# Redesigning a minibinder against a bacterial thioredoxin domain

A tryptophan, just ahead of a Cys-Pro-Gly-Cys motif, marks this site on a bacterial thioredoxin domain-containing protein. The binder is a helical miniprotein of 90 residues.

Target sequence: MKNDIKYGIDGFKAHEFGVNQWIDEEGKITSPIKLSDFEGKFKVIYCFQSWCPGCHSRGFPALQEMSKALKSNKNVTFLAVQTVFEGHDENTYDKITEIQRKYEIEIPFGHDPGDEGSGNISKIMRHYRTGGTPWFIFIDQRNNVVFNDFHLNVEKAIAFLKTIH

Starting binder: MLSEEELEELEKLRRRAFRYAYSLLGGVQTFEEFLEDYEKYLRQEHPSFTDEDIEYFLNFITKAYYFFKDNPPDKDNLEKHYKAFLREYQ

Backbone model:
């Protein structure tokens, strides 16, 4: 079943996140962050699970490098979301604060465990059809999904993001 | 001789590896790509691990992955399958 699903589709209008549990750039609990909060900005969404080896060895270093390189660009925003699809007992809400601190990444972090309506699979994973973690979604200034993939060339991504004004 | 604390940590790592091997069955990442990520992860998170320690876990997760391919479990019985795998692995 899962192998028959197409992942990483782009060229569609972005969905609201539907994620209710967030910490802000400083690690403090904050109100739900919505896609509409970033109208007119380019958005980079990093999807992870705290137990995921590749998230730690490759994804967070990439996010750290990109967010640092683009820190002064107010037209690009970064969000990290724990998009839980397995291991709900380990990929818990409290882990997002721990991880934000571990990697010293000063961006909002969300926790998306899904609900009954999504079959206890992350709503972002369902709506954006991500294929696992680590995963990157780029949403342009008009809210079109323009990148949606497991594989990211970080150097090329930074070069591209620096062209956004 | 491992302490009680070291044995508990080893078992936690084995259980996590087994569970993660299960999650790879339906994902977009090839097992070969995963092994590269996993080795880097182990070295990053466990800097005291020797090359023998790393090889142990790479071998463990490889055997778990192929165990699942040959014996696809349902999600509700993962602990039962873990115990069965350990008997076969040893």
């Amino acid at each position: 079943m899962k192998n028959d699903i197409k992942y990483g589709i782009d060229g569609f209008k972005a969905h609201e996140f539907g994620v209710n549990q967030w910490i802000d750039e400083e690690g403090k609990i904050t109100s739900p962050i919505k896609l509409s909060d970033f109208e007119g900005k380019f958005k980079v969404i990093y999807c992870f699970q705290s137990w995921c080896p590749g998230c730690h060895s490759r994804g967070f270093p990439a996010l750290q490098e990109m967010s640092k390189a683009l820190k002064s660009n107010k037209n690009v925003t970064f969000l990290a979301v724990q998009t839980v699809f397995e291991g709900h007992d380990e990929n818990t809400y409290d882990k997002i604060t721990e991880i934000q601190r571990k990697y010293e990444i000063e961006i909002p972090f969300g926790h998306d465990p899904g609900d009954e309506g999504s079959g206890n699979i992350s709503k972002i994973m369902r709506h954006y059809r991500t294929g696992g973690t680590p995963w990157f979604i780029f949403i342009d200034q008009r809210n079109n999904v323009v990148f949606n993939d497991f594989h990211l060339n970080v150097e090329k991504a930074i070069a591209f993001l620096k062209t956004i004004h | 001789m491992l302490s009680e604390e070291e044995l508990e940590e080893l078992e936690k790592l084995r259980r996590r590896a087994f569970r993660y091997a299960y999650s790879l069955l339906g994902g977009v990442q090839t097992f070969e790509e995963f092994l590269e990520d996993y080795e880097k992860y182990l070295r990053q998170e466990h800097p005291s691990f020797t090359d023998e320690d790393i090889e142990y876990f790479l071998n463990f997760i490889t055997k778990a992955y192929y165990f699942f391919k040959d014996n696809p479990p349902d999600k509700d019985n993962l602990e039962k399958h873990y115990k069965a795998f350990l008997r076969e692995y040893q």

All structures and binding effects here come from calculation, with nothing measured. Each candidate carries substitutions in the binder and is compared with the working design, the best so far, which stays in place unless a candidate beats it.

## R19H/Y41I

What happens with histidine in helix 1 and isoleucine in helix 2?

Prediction: The candidate binds far worse. His19 still lies against the target's Trp51 but lacks the arginine's salt bridges to Asp89 and Glu90. Ile41 keeps the tyrosine's contacts with the target's Pro53 and His56 and adds Ser57, while binder Tyr38 leaves Pro53. Either substitution could be responsible.

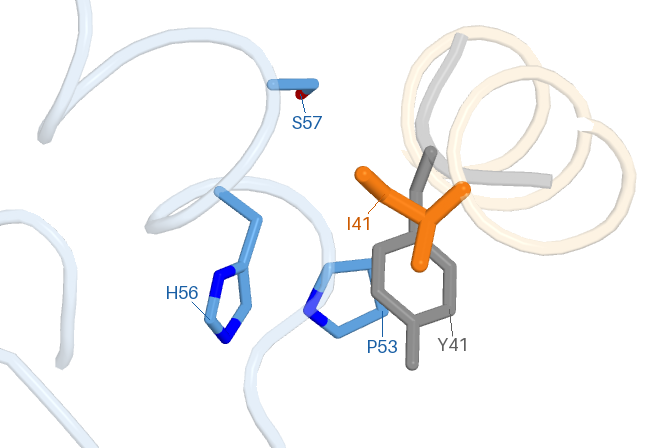
Y41I beside target Pro53, His56 and Ser57, with the old side chain gray, the new one orange and target residues blue. These views use one predicted model apiece and draw its polar contacts as dashes; only those that persist from model to model count as bonds in the text.

## S23D/Y38R

How do new charges in helices 1 and 2 fare?

Prediction: The complex is greatly destabilized, and no reliable binding arrangement emerges. Ser23 grazes the target's Glu86, which might repel an aspartate. Tyr38 rests on the target's Pro53, a nonpolar ring probably ill suited to arginine.

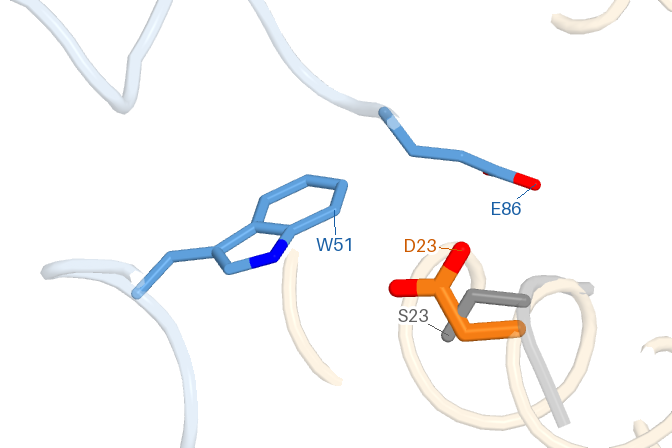
S23D overlaid on the working design's pose, near target Trp51 and Glu86.

## E33H/E45Q

What follows from replacing two glutamates in helix 2?

Prediction: Binding is weaker. His33 trades a hydrogen bond with the target's His151 for contact with Phe150. Neutral Gln45 gives up the salt bridge to the target's Lys102 and only brushes it and His56. Either lost polar link could explain the decline.

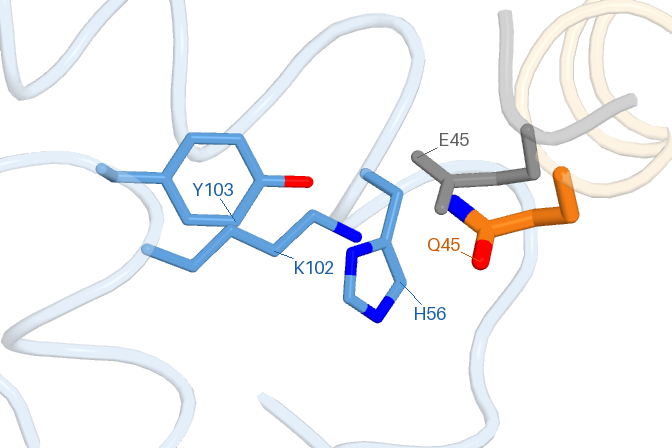
E45Q with target His56, Lys102 and Tyr103.

## F34W/E45Y

How does helix 2 respond to bulkier side chains?

Prediction: The modelled interface deteriorates sharply. Trp34 loses the phenylalanine's hold on the target's Pro53. Tyr45 lies against the target's His56 and Lys102 and hydrogen-bonds to Tyr103, but cannot form a salt bridge. The new contacts apparently do not repay the losses.

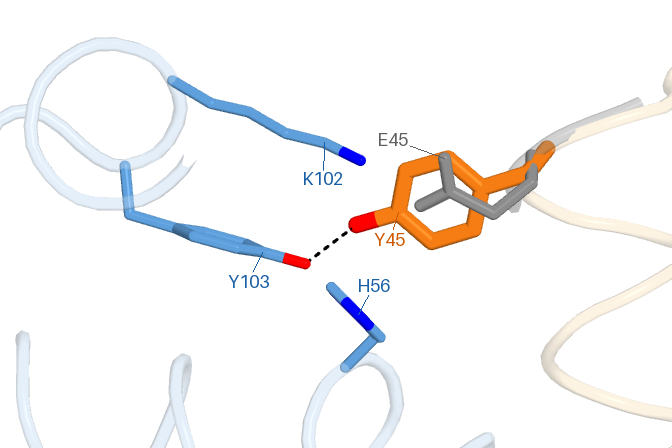
E45Y with target His56, Lys102 and Tyr103.

## R19Q/Q44D

What about glutamine in helix 1 with aspartate in helix 2?

Prediction: Binding is essentially unchanged. Gln19 stays on the target's Trp51 without the salt bridges, and Asp44 loses the hydrogen bond to the target's Tyr103. These links seem dispensable, although new contacts, including binder Val28 with target Trp135, may compensate.

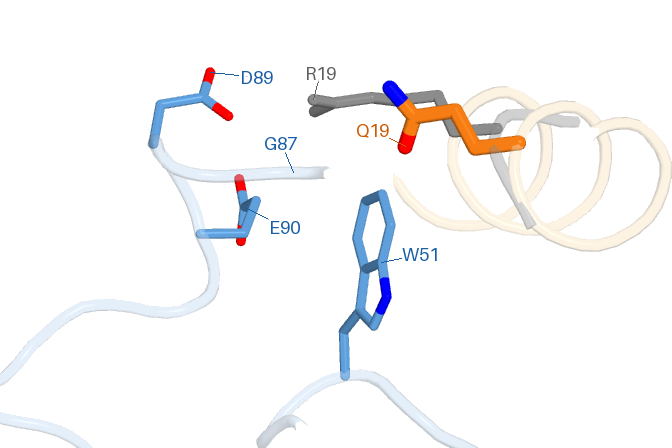
R19Q with target Trp51, Gly87, Asp89 and Glu90.

## R19K/Y20S

What do lysine and serine do side by side in helix 1?

Prediction: The candidate comes out behind. Lys19 touches the target's Trp51 but makes no salt bridges. Ser20 gives up the tyrosine's contacts with Trp51 and Pro53, and binder Phe34 also leaves Pro53. Since Gln19 manages without salt bridges, the missing ring is the likelier cause.

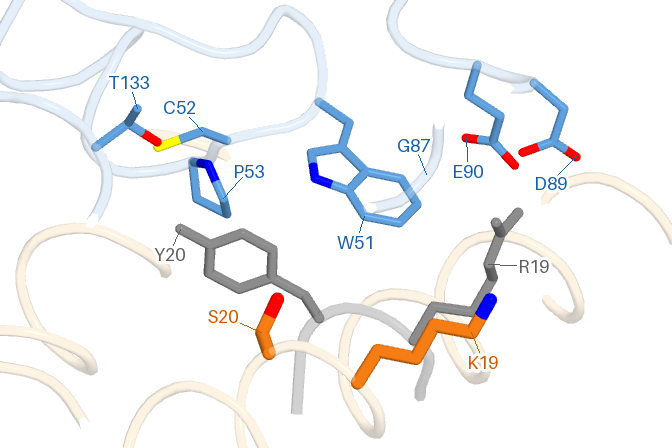
R19K/Y20S near target Trp51, Pro53, Asp89 and Glu90.

## Q29L/D37N

What results from leucine in the loop after helix 1 and asparagine in helix 2?

Prediction: Binding is much weaker, with no dependable placement on the target. In the working design, Gln29 rests on the target's Phe150, while Asp37 meets Gly54, hydrogen-bonds to Ser57 through backbone and forms a salt bridge with Arg58. Losing that charge is a plausible cause, though Leu29 may contribute.

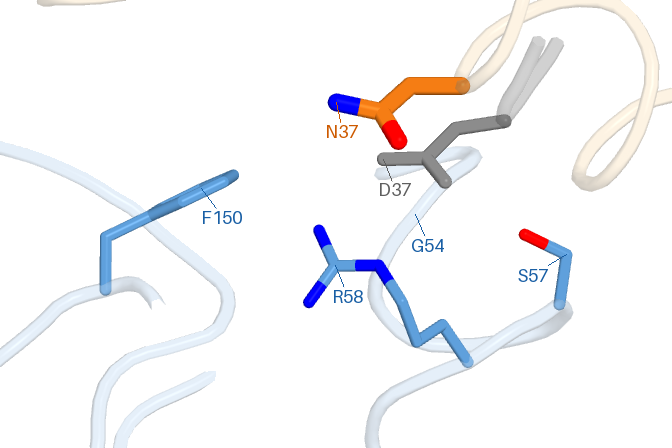
D37N overlaid on the working design's pose, near target Gly54, Ser57, Arg58 and Phe150.

## Y20H/E45D

What is the effect of a smaller ring in helix 1 and a shorter acid in helix 2?

Prediction: The candidate is about level with the working design. His20 still covers the target's Trp51 and Pro53 and adds a hydrogen bond to the Trp51 backbone. Asp45 keeps the salt bridge to the target's Lys102. Preserving both ring and charge appears sufficient.

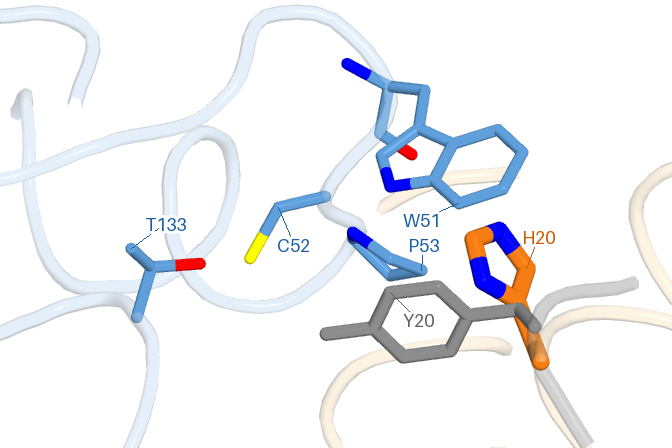
Y20H with target Trp51, Cys52, Pro53 and Thr133.

## V28S/D37H

How does serine in the loop combine with histidine in helix 2?

Prediction: The candidate falls far behind. Val28 nestles against the target's Tyr7, Gly131 and Phe150, whereas Ser28 makes only a backbone hydrogen bond with Gly131. His37 keeps contact with the target's Gly54 and Ser57, but its link to Arg58 changes from a salt bridge to a hydrogen bond. Nonpolar packing and charge pairing are lost together, and both may matter.

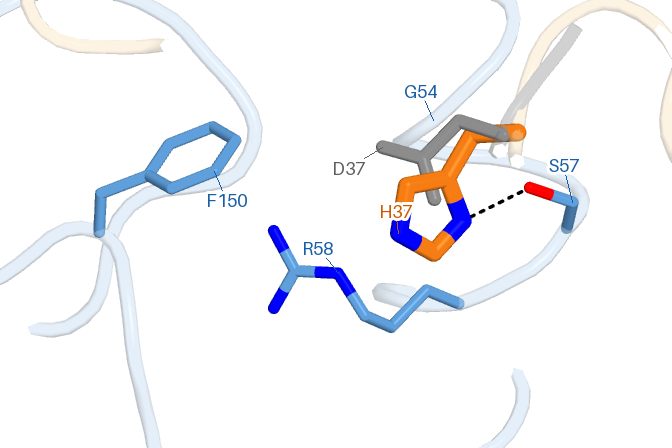
D37H with target Gly54, Ser57, Arg58 and Phe150.

## Q44E/K75E

What do glutamates in helix 2 and a later loop change?

Prediction: Binding stays much the same. Glu44 drops the hydrogen bond to the target's Tyr103 and merely skims His56 and Ser57, while binder Lys40 gains contact with Ser57. Glu75 loses the lysine's faint touch on the target's Phe85. Both substituted positions look peripheral.

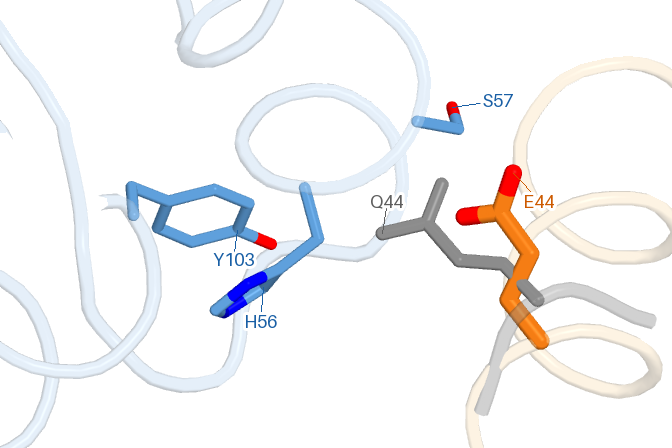
Q44E with target His56, Ser57 and Tyr103.

## V28H/Q44Y

What comes of placing rings in the loop and helix 2?

Prediction: The complex is strongly destabilized. His28 retains the target's Gly131 and Phe150 but loses Tyr7. Tyr44 leans on the target's Lys102 instead of bonding to Tyr103. That bond has seemed expendable, so suspicion falls on a polar ring in the aromatic patch, though the bulk of Tyr44 could also hurt.

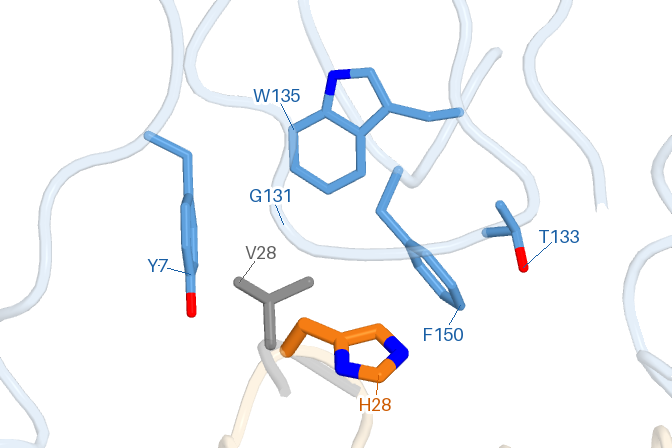
V28H with target Tyr7, Gly131, Trp135 and Phe150.

## D37E/Q44M

How does helix 2 take a longer acid and a methionine?

Prediction: The modelled interface holds roughly steady. Glu37 reproduces the aspartate's contacts with the target's Gly54, Ser57 and Arg58, including the salt bridge. Met44 lies on the target's His56 and Ser57 instead of bonding to Tyr103. Charge seems more important than length at position 37.

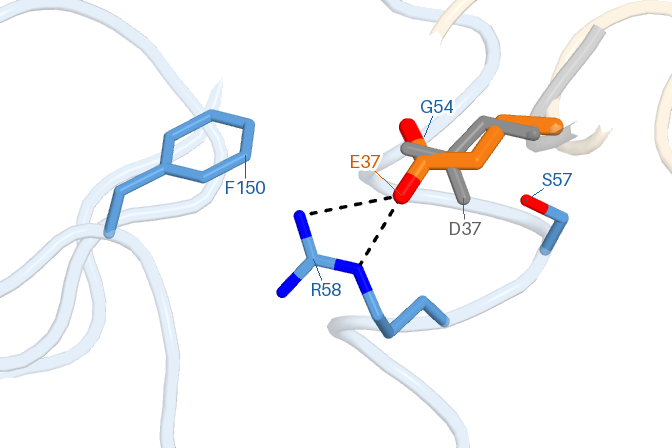
D37E with target Gly54, Ser57, Arg58 and Phe150.

## Y38M/Y41S

What happens when methionine and serine replace two tyrosines in helix 2?

Prediction: The candidate binds worse. Both new residues still touch the target's Pro53, but Ser41 no longer reaches His56. The rings probably cover this surface more fully than their replacements.

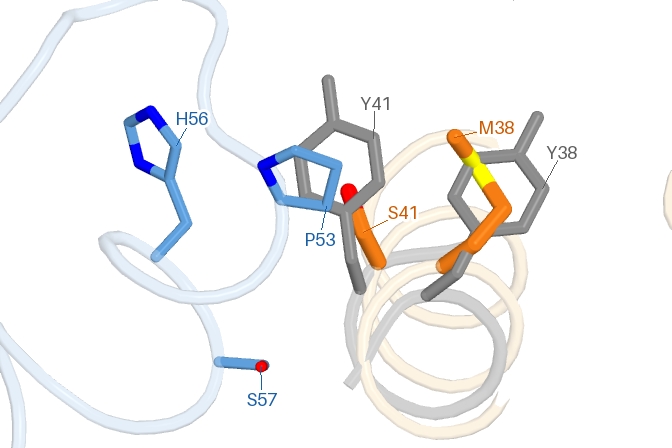
Y38M/Y41S with target Pro53, His56 and Ser57.

## R19I/V28P

How do isoleucine in helix 1 and proline in the loop perform?

Prediction: The candidate binds more tightly and becomes the working design, carrying both substitutions forward. Ile19 keeps contact with the target's Trp51 while shedding the salt bridges. Pro28 retains the valine's contacts with the target's Tyr7, Gly131 and Phe150 and adds Trp135. Nonpolar side chains plausibly suit these aromatic surfaces, and proline may stiffen the loop, but neither substitution is tested alone.

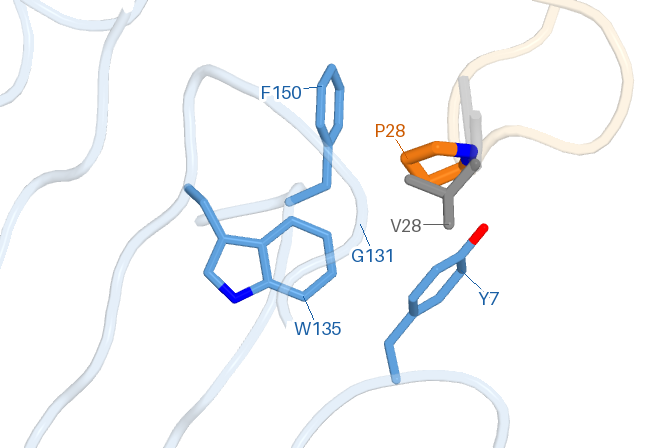
V28P with target Tyr7, Gly131, Trp135 and Phe150.

## Y38M/Y41S with R19I/V28P

How does this helix 2 pair behave in the new working design?

Prediction: Binding is far weaker. Met38 and Ser41 again touch the target's Pro53, and contact with His56 is again lost at position 41. Binder Asp37 also loses its backbone-mediated hydrogen bond to Ser57. The contacts do not explain why the drop is larger here.

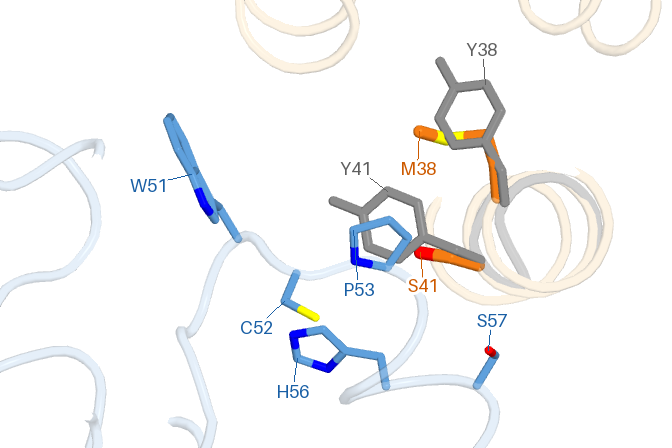
Y38M/Y41S near target Trp51, Pro53, His56 and Ser57.

## Y20W/S23I

What do tryptophan and isoleucine bring to helix 1?

Prediction: The candidate comes out about even, so neither substitution is adopted here. Trp20 covers the target's Trp51 and Pro53 but lacks the hydrogen bond that Tyr20 now makes to the Trp51 backbone. Ile23 exchanges the serine's hydrogen bond with the target's Glu86 for packing against Phe85 and Glu86. Gains and losses may cancel.

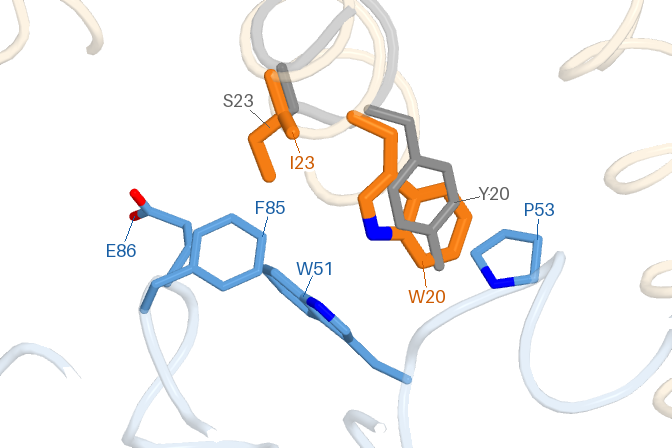
Y20W/S23I with target Trp51, Pro53, Phe85 and Glu86.

## E33Q/D37V

What if glutamine and valine replace two acids in helix 2?

Prediction: The modelled interface deteriorates greatly. Gln33 loses the hydrogen bond to the target's His151 and scarcely reaches it. Val37 touches the target's Pro53 and keeps a backbone-mediated bond to Ser57, but loses Gly54 and the Arg58 salt bridge. This fits a need for an acid at position 37, although that substitution is not isolated.

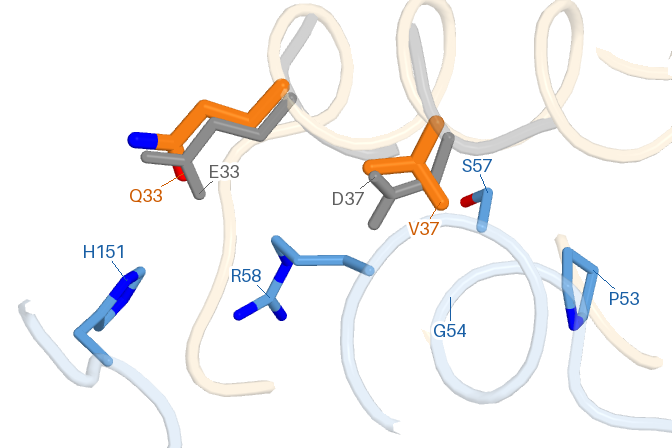
E33Q/D37V with target Pro53, Ser57, Arg58 and His151.

## Y20W/F67Y

How does tryptophan in helix 1 pair with tyrosine in helix 3?

Prediction: The candidate binds better, and both substitutions enter the working design. Trp20 again lies across the target's Trp51 and Pro53 without the tyrosine's hydrogen bond, perhaps offering broader cover. Position 67 makes no lasting target contact before or after. Because Y20W/S23I comes out even, the gain may depend on Tyr67 or on keeping Ser23; the contacts do not settle it.

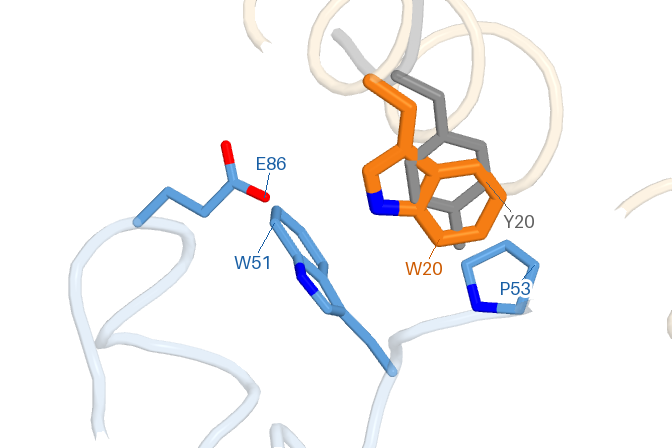
Y20W with target Trp51, Pro53 and Glu86.

## The resulting design

The best design overall carries R19I/Y20W/V28P/F67Y. It is predicted to bind better than the starting binder, and its interface is modelled with confidence.

Final binder: MLSEEELEELEKLRRRAFIWAYSLLGGPQTFEEFLEDYEKYLRQEHPSFTDEDIEYFLNFITKAYYYFKDNPPDKDNLEKHYKAFLREYQ

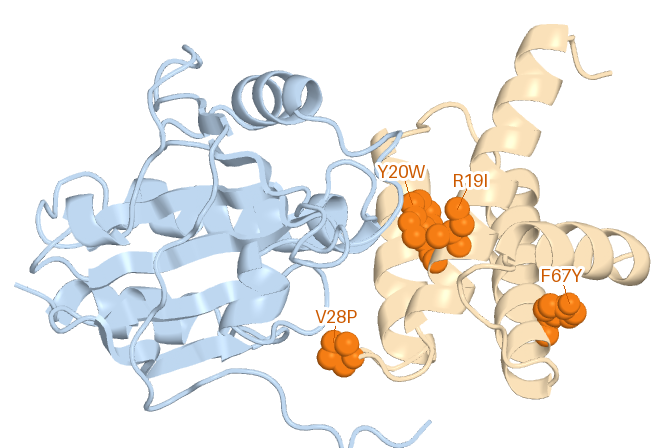
The final complex, with the target pale blue, the binder pale orange and side chains that differ from the start as orange spheres.

## What this target wants from a binder

The predictions favor nonpolar and aromatic cover over the target's Trp51 and Pro53. Binder Ile19 and Trp20 supply it from helix 1, and Phe34, Tyr38 and Tyr41 surround Pro53 from helix 2, with Tyr41 also reaching His56. At binder position 28, they favor a compact nonpolar residue, with proline fitting among the target's Tyr7, Gly131, Trp135 and Phe150.

They also favor acids at binder positions 37 and 45, facing the target's Arg58 and Lys102, where either aspartate or glutamate serves. Binder Glu33, bonded to the target's His151, appears worth keeping. Position 44 accepts several side chains, and position 19 needs no charge.

Since substitutions come in pairs, individual blame remains an inference. Even so, the predictions argue against removing those acids, putting serine at 20, putting serine or histidine at 28, enlarging Phe34, replacing the tyrosines at 38 and 41, or placing aspartate at 23 beside the target's Glu86.